# Nanobody mutations against an Exiguobacterium IDEAL domain-containing protein

The target was an IDEAL domain-containing protein from Exiguobacterium, possibly a single domain of it.

Target sequence: MTERKQRFLRRILTYYTLKRRESKWIIDYWLRNDSKLEQVHFVQNAMFAPKAMIITTYGFDADPFLFKKGEVKTTDPEKAYHDIRLTDEPLYIELNFQGMMMDDEYLSLLEENPFRPEVAVEPKLADAAMNFIAATVNRQEEERLVRLIDEALDARDKHRFQSLSDELRIIRSQL

Starting nanobody: DVQLQASGGGSVQAGGSLRLSCVASQNILTINAMGWYRQVPGSQRERVALIFNTRLFYAGSVEGRFTISRDNAKNSIYLQMNNLKPEDSAVYYCRAFKGGGYWGQGTQVTVSS

Here is the predicted structure of the unmutated complex.
């Protein structure tokens, strides 16, 4: 597993540019420190976890960098770098890069996020909780898509506008 | 481990439609990504459609004709295939990604001229 994480991260550094240059320090550190990388878990919706990080490359519309530890958040990768060097605790990372949906190696590295709201044990209550979780995730994605569509309109980017609008239509059909 | 049960393949004439179904052994809300791949003999499996969280991917050759969808209550994903062409003939596989990549059994789709 750690070898697969290393291979993937090396490929990211080779073919993508991080929106925050200092985030490379974090990835380089993991590549040199197997025991630390073993504690890094690739997930969706990382911000539900008590210790979490978002790293984004150019070509993907998301926050450039975010690090959370408990209730404290920072957008400064240097502060996050110092923390991960000094601590030994699980870190949940959301890595955003163009082409992630076409990257089967990355998709196979993704773990279940244990901090997402859980489904209750009762069958009918489990169905309701599943629908609530799905609706919450879809509502968050709808809000993101609306923001990005506004940006595409402001930039007069027809292709991006059409692509995002197609995604929004699909999300709304599932609400 | 995620177990997947695919169904819905068959034979149709060009221009026809088919709907594939895939049932997962686990709650699909806990599965990071699910989708459909296809394989023509002598070729590698190719990605046809994928749901990743709320984002959708389609291969260029099927965009506008195929629609992937999800039914959380039935732990299922579907592939609606419209305006089928002979080039769509292949064995179709369901795949799920959750701490690894898991394959369902193939279902044959055959499109006659």
């Amino acid at each position: 597993m750690t070898e697969r994480k290393q291979r993937f991260l090396r490929r990211i550094l080779t073919y993508y540019t991080l929106k925050r240059r200092e985030s490379k320090w974090i990835i380089d550190y993991w590549l040199r420190n197997d025991s630390k990388l073993e504690q890094v878990h690739f997930v969706q919706n990382a911000m539900f976890a008590p210790k979490a990080m978002i790293i984004t490359t150019y070509g993907f519309d998301a926050d450039p960098f975010l690090f959370k530890k408990g209730e404290v958040k920072t957008t400064d990768p240097e502060k996050a770098y110092h923390d991960i060097r000094l601590t030994d605790e699980p870190l949940y990372i959301e890595l955003n890069f163009q082409g992630m949906m076409m990257d089967d190696e990355y998709l196979s590295l993704l773990e279940e996020n244990p901090f997402r709201p859980e489904v209750a044990v009762e069958p009918k209550l489990a169905d309701a909780a599943m629908n609530f979780i799905a609706a919450t995730v879809n509502r968050q994605e709808e809000e993101r898509l609306v923001r990005l569509i506004d940006e595409a309109l402001d930039a007069r980017d027809k292709h991006r506008f059409q692509s995002l609008s197609d995604e929004l239509r699909i999300i709304r059909s599932q609400l | 481990d995620v177990q997947l049960q695919a169904s819905g393949g068959g034979s149709v004439q060009a221009g026809g439609s088919l709907r594939l179904s895939c049932v997962a052994s686990q709650n699909i809300l806990t599965i990071n990504a699910m989708g459909w791949y296809r394989q023509v003999p002598g070729s590698q499996r190719e990605r046809v459609a994928l749901i990743f969280n709320t984002r959708l991917f389609y291969a260029g050759s099927v965009e506008g004709r195929f629609t992937i969808s999800r039914d959380n209550a039935k732990n299922s994903i579907y592939l609606q295939m419209n305006n089928l062409k002979p080039e769509d003939s292949a064995v179709y596989y369901c795949r799920a990604f959750k701490g690894g990549g898991y394959w369902g059994q193939g279902t044959q789709v055959t499109v006659s001229s």

The site comprised a stretch of helix and loop from target Met100 to Arg116, together with nearby residues such as Gln44 and Met130. Numbering runs sequentially along each chain, and all mutations are in the nanobody.

All structures were modelled, and every statement about binding is a prediction from the computed interface, not a measurement. Each variant was built on and compared with the baseline, the best design so far, and its mutations were kept only if it improved on that design.

## 1. R95T and G100Q

In CDR3, Arg95 formed a salt bridge with target Asp104, and Gly100 made a backbone hydrogen bond with target Ser108. Predicted binding was much weaker after the two mutations, and the variant could not be placed reliably. Removing the charge opposite Asp104 was a plausible cause, though the mutations were not separated.

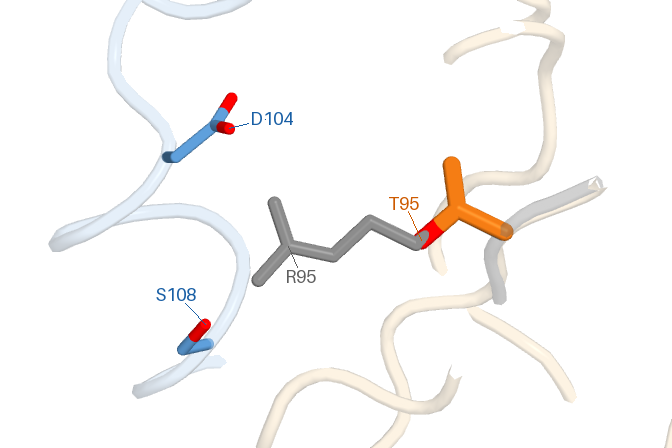
R95T near target Asp104 and Ser108, overlaid on the earlier pose, with the old side chain gray, the new one orange and target residues blue. These views use one predicted model apiece and draw its polar contacts as dashes; the text counts only contacts that most of the models share.

## 2. F97W

Phe97 in CDR3 packed against target Asp104, Leu107 and Ser108. Replacing it with tryptophan caused a large predicted loss. No dependable complex emerged, perhaps because the larger ring fitted poorly against this helix.

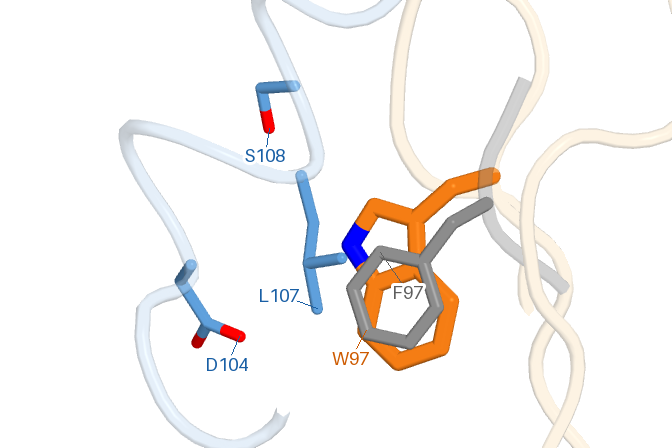
F97W beside target Asp104, Leu107 and Ser108.

## 3. L29D, L50W and L56F

Leu29 in CDR1 lay against target Met130 and Ala134, its backbone hydrogen-bonded to Arg116. In CDR2, Leu50 touched target Met101 and Leu56 touched target Ile170. The modelled interaction got weaker.

In a shifted pose, Trp50 hydrogen-bonded to the target's Met101 backbone and packed on Leu107, while Phe56 met target Met130. Asp29 had no consistent partner, so its lost contacts may have outweighed these additions.

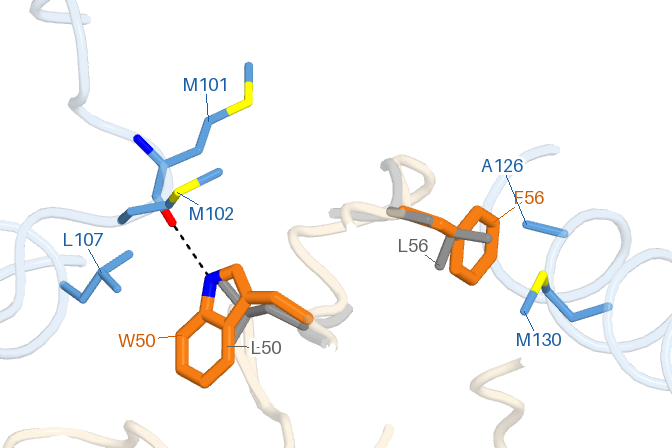
L50W and L56F near target Met101, Leu107 and Met130, shown in the new pose.

## 4. A33G and T54V

Ala33 in CDR1 only grazed target Leu107, whereas Thr54 in CDR2 rested against target Glu141 and Ile171. Predicted affinity was lower for the double mutant. Its placement was uncertain, leaving no contacts to explain the decline.

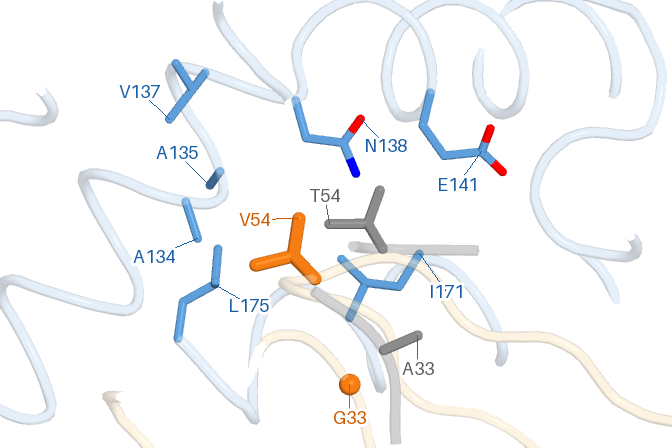
A33G and T54V, with target residues including Glu141 and Ile171.

## 5. N32V, N53G and G99N

Asn32 in CDR1 hydrogen-bonded to the backbone of target Leu110 and Glu111 and packed on Leu110. Asn53 in CDR2 brushed target Gln44 and Asn45, and Gly99 in CDR3 made a backbone hydrogen bond with target Leu110. The result was a predicted gain, and the variant became the baseline.

The pose shifted, with Val32 packing on target Leu110 and Glu111 and Gly53 making no lasting contact. Asn99 kept the backbone bond and added packing on target Glu111. Fuller coverage of this loop may have helped, although no single mutation could be credited.

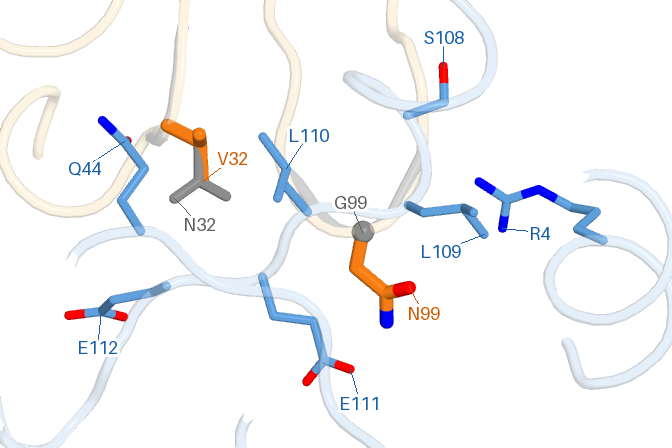
N32V and G99N near target Leu110 and Glu111, shown in the new pose.

## 6. L50T, G53L and N99Y

Leu50 now touched target Met101 and Leu107 only lightly, Gly53 had no regular partner, and Asn99 engaged target Leu110 and Glu111. The modelled interaction got far weaker.

Thr50 lost touch with the target, and Leu53 made only glancing contacts. Tyr99 packed on target Glu111 but lacked the backbone bond to Leu110, and the salt bridge from binder Lys98 to target Glu112 disappeared. A disturbed CDR3 was therefore one possible cause.

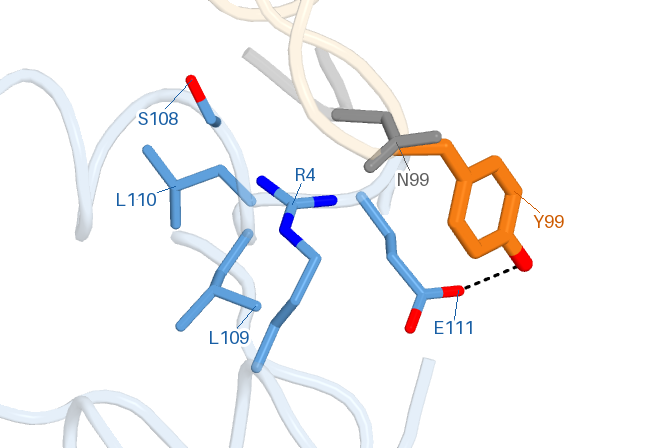
N99Y beside target Leu110 and Glu111.

## 7. V32N

This mutation restored the original asparagine where Val32 packed on target Leu110 and Glu111. Predicted binding was stronger, giving a new baseline that retained N53G and G99N.

Asn32 again hydrogen-bonded to the backbone of both residues. Binder Leu50 and Phe57 also regained packing on target Met101, so the benefit may have come from the overall fit in this background. Valine thus seemed not to have driven the earlier gain.

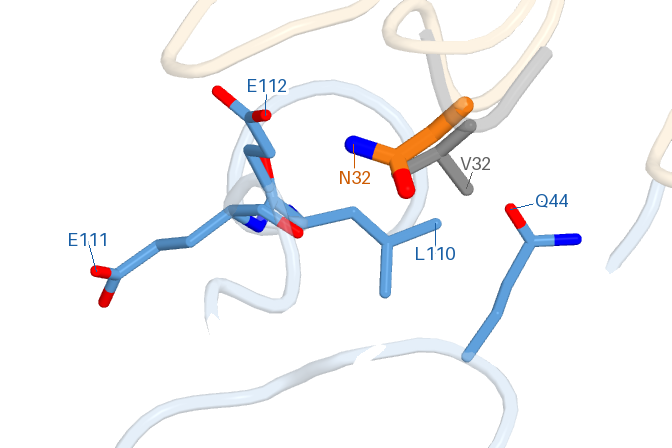
V32N beside target Leu110, Glu111 and Glu112.

## 8. N32L

Leucine replaced Asn32, which was hydrogen-bonded to the backbone of target Leu110 and Glu111. Predicted affinity was much lower.

Leu32 packed only on target Leu110, and the pose moved, costing binder Thr30, Leu50 and Phe52 their contacts with target Glu112, Met101 and Met100, respectively. Leucine probably fitted poorly because it is longer than valine and lacks asparagine's hydrogen-bonding amide.

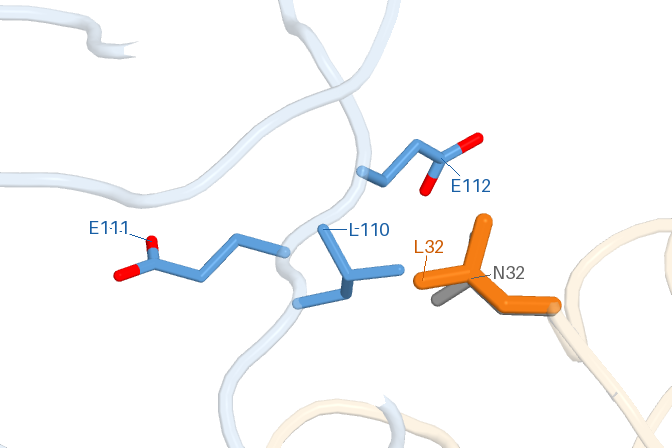
N32L near target Leu110, Glu111 and Glu112, shown in the new pose.

## 9. L56W

Leu56 in CDR2 lay against target Met130 in this baseline. Tryptophan at this position produced a predicted loss.

Trp56 reached target Ile133 as well as Met130, but binder Thr30, Asn32 and Phe57 lost contacts with target Glu112, Glu111 and Met101, respectively. The bulky ring may have gained peripheral packing at the expense of the central interface.

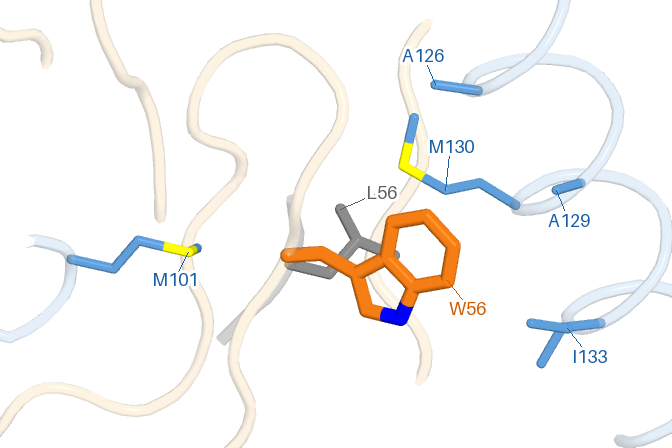
L56W beside target Met130 and Ile133.

## 10. F52M and T54E

Phe52 in CDR2 packed against target Gln44, Met100, Met101, Leu107 and Leu110, while Thr54 no longer had a stable partner. The modelled interaction got stronger, and both mutations were carried forward.

Met52 kept target Gln44, Met100 and Met101, and Glu54 made no persistent contact. Flexible methionine may have suited this largely nonpolar patch, but the contacts did not explain the gain or show which mutation caused it.

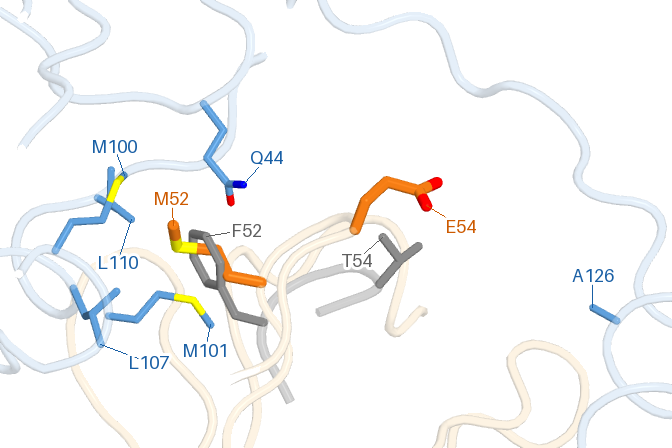
F52M and T54E, with target Gln44, Met100, Met101 and Leu107.

## 11. F97R

Arginine replaced the Phe97 ring that covered target Asp104, Leu107 and Ser108. A large predicted loss followed, with no trustworthy binding position. Although arginine could in principle pair with Asp104, this spot appeared to prefer a compact nonpolar ring.

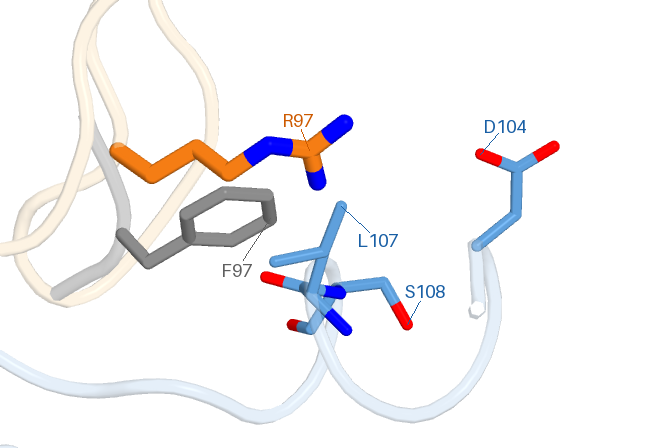
F97R beside target Asp104, Leu107 and Ser108.

## 12. G53Q and G100T

Gly53 made slight contact with target Gln44, and Gly100 held its backbone bond to target Ser108. Predicted binding was essentially unchanged, so the baseline stayed.

Gln53 packed on target Gln44 and hydrogen-bonded to Asn45. Thr100 preserved the backbone bond, but binder Asn99 lost its packing on target Glu111. These changes may have offset each other.

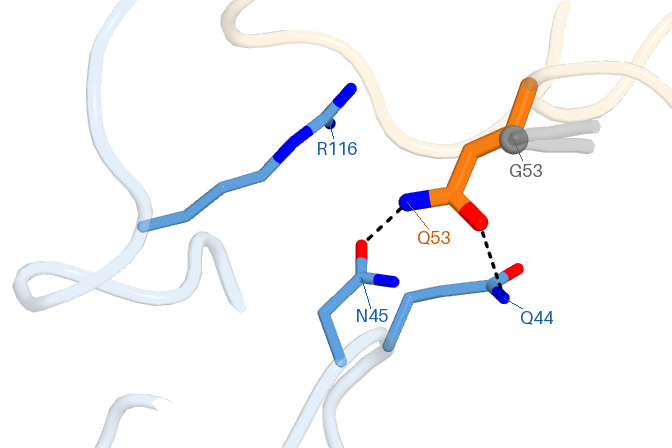
G53Q beside target Gln44, Asn45 and Arg116.

## 13. L29Y, K98P and G101P

Binder Leu29 and Gly101 just reached target Arg116 and Ser108, respectively, while Lys98 packed and formed a salt bridge with target Glu112. Predicted affinity was far lower, and the model settled on no convincing arrangement. The prolines may have distorted the CDR3 backbone, and one removed the lysine's charge, but their effects could not be separated from that of L29Y.

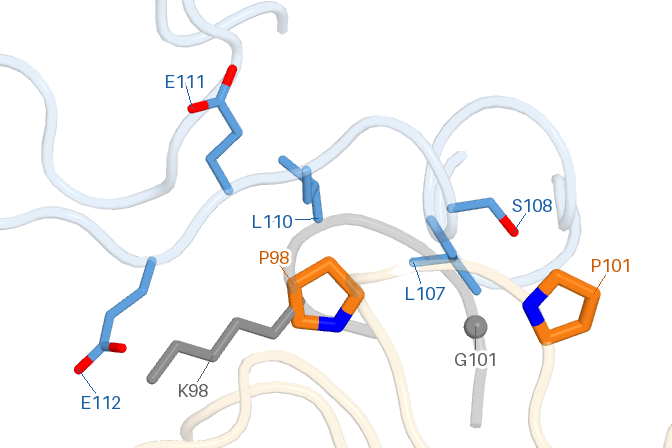
K98P and G101P near target Ser108, Leu110 and Glu112.

## 14. N32V

Valine was tried again, now alongside Met52 and Glu54, where Asn32 packed on target Leu110 and hydrogen-bonded to the Glu111 backbone. This gave a predicted gain and a new baseline.

Val32 packed on both residues, and a pose shift brought binder Met52 onto target Leu107. Framework contacts with target Glu141 and Arg144 were lost. Because asparagine had been favored earlier, the preference here probably depended on the CDR2 residues and the resulting pose.

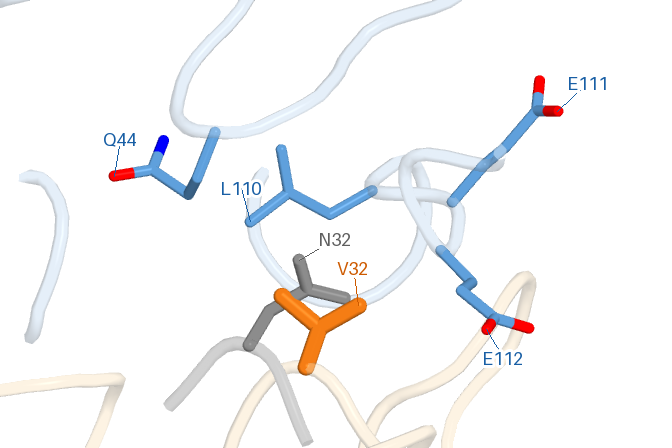
N32V beside target Leu110, Glu111 and Glu112.

## 15. F97W

Tryptophan was retested at Phe97, which still lay on target Asp104, Leu107 and Ser108. Predicted binding was again much weaker.

In a displaced pose, Trp97 kept target Leu107 and Ser108 but not Asp104. Binder Val32 also lost target Glu111, and binder Met52 lost target Leu107. This supported the inference that the larger ring disturbed the surrounding fit.

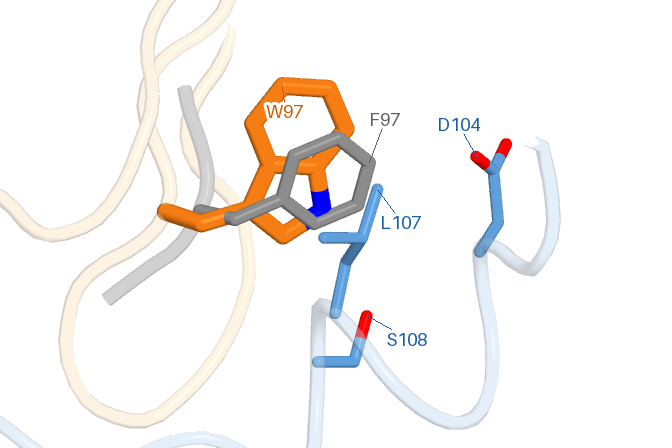
F97W with target Asp104, Leu107 and Ser108.

## 16. K98E

This mutation reversed the charge of Lys98, the salt-bridge partner of target Glu112. The modelled interaction got much weaker.

Glu98 packed on target Glu112 and hydrogen-bonded to its backbone, but the salt bridge was gone. A negative charge was probably ill suited to a target loop carrying Glu111 and Glu112.

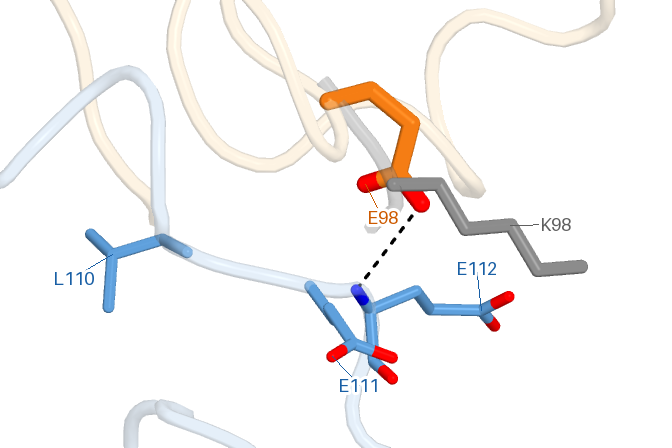
K98E beside target Leu110, Glu111 and Glu112.

## 17. L29F, F57W and G101R

The Leu29 backbone hydrogen-bonded to target Arg116, Phe57 packed on target Met101 and Met102, and binder Gly101 skimmed target Ser108. Together the mutations caused a large predicted loss.

The pose shifted, and Phe29 packed on target Arg116 and Glu118 without the backbone bond. Trp57 kept both methionines. Arg101 hydrogen-bonded to target Ser108 but approached target Arg4, so charge repulsion and added bulk were both possible causes.

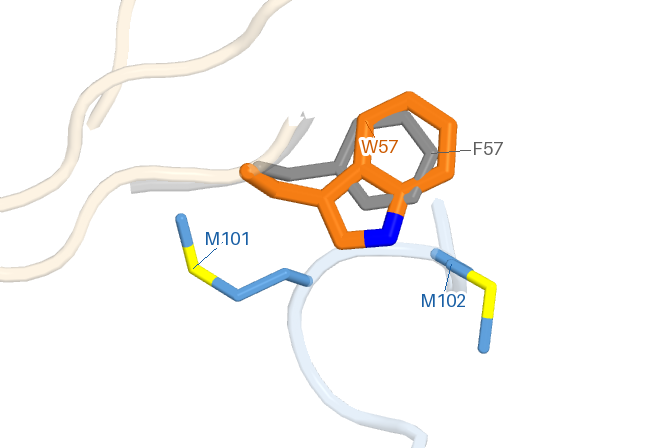
F57W beside target Met101 and Met102, shown in the new pose.

## 18. T30A and R95D

Thr30 in CDR1 packed on target Glu112, and Arg95 paired with target Asp104. Predicted affinity was far lower, and no reliable pose was found. Aspartate would be expected to repel Asp104, although T30A may also have contributed.

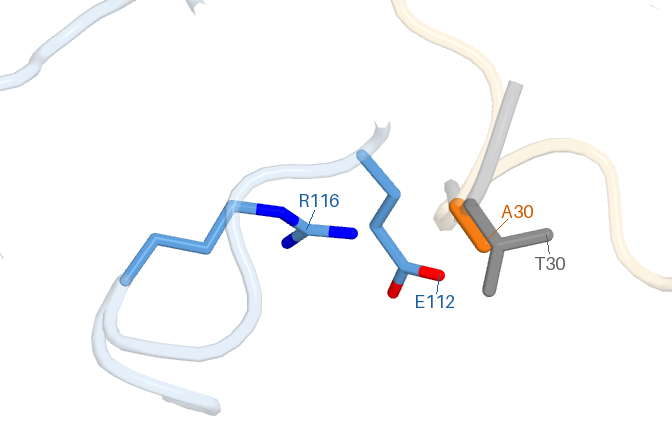
T30A near target Glu112 and Arg116, overlaid on the earlier pose.

## Final design and what the target favors

The best design was variant 14, carrying N32V, F52M, N53G, T54E and G99N. Its interface was modelled with confidence, and its predicted binding was much stronger than that of the starting nanobody.

Final sequence: DVQLQASGGGSVQAGGSLRLSCVASQNILTIVAMGWYRQVPGSQRERVALIMGERLFYAGSVEGRFTISRDNAKNSIYLQMNNLKPEDSAVYYCRAFKNGGYWGQGTQVTVSS

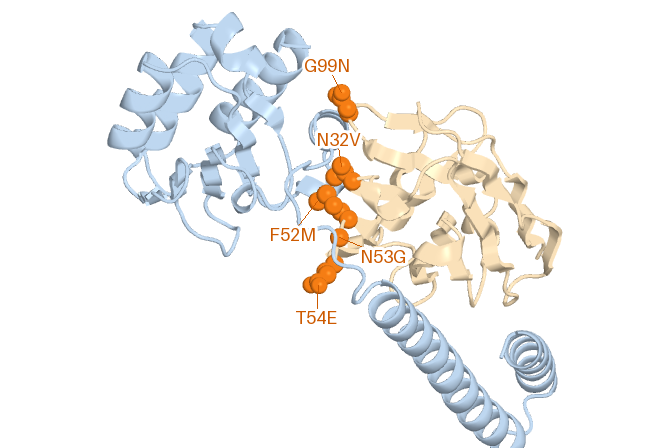
The final complex, with the target pale blue, the binder pale orange and side chains that differ from the start as orange spheres.

The predictions favored a CDR3 matched to the target's acidic residues and intervening helix. The clearest evidence, from single mutations, supported phenylalanine at binder position 97 and a positive Lys98 opposite target Glu112. Binder Arg95, joined by framework Tyr37 and Arg47, engaged target Asp104, though Arg95 was never mutated alone. Binder positions 99 and 100 supplied backbone hydrogen bonds to target Leu110 and Ser108.

The nonpolar patch of target Met100, Met101, Met102 and Leu107 was covered by binder Leu50, Met52 and Phe57. Binder position 32 favored valine or asparagine, depending on the background.

The predictions argued against tryptophan at binder positions 56 and 97, arginine at 97, leucine at 32 and glutamate at 98. Less directly, they disfavored prolines in CDR3 and replacement of Arg95. Added contacts at the edge of the site did not by themselves bring a predicted gain.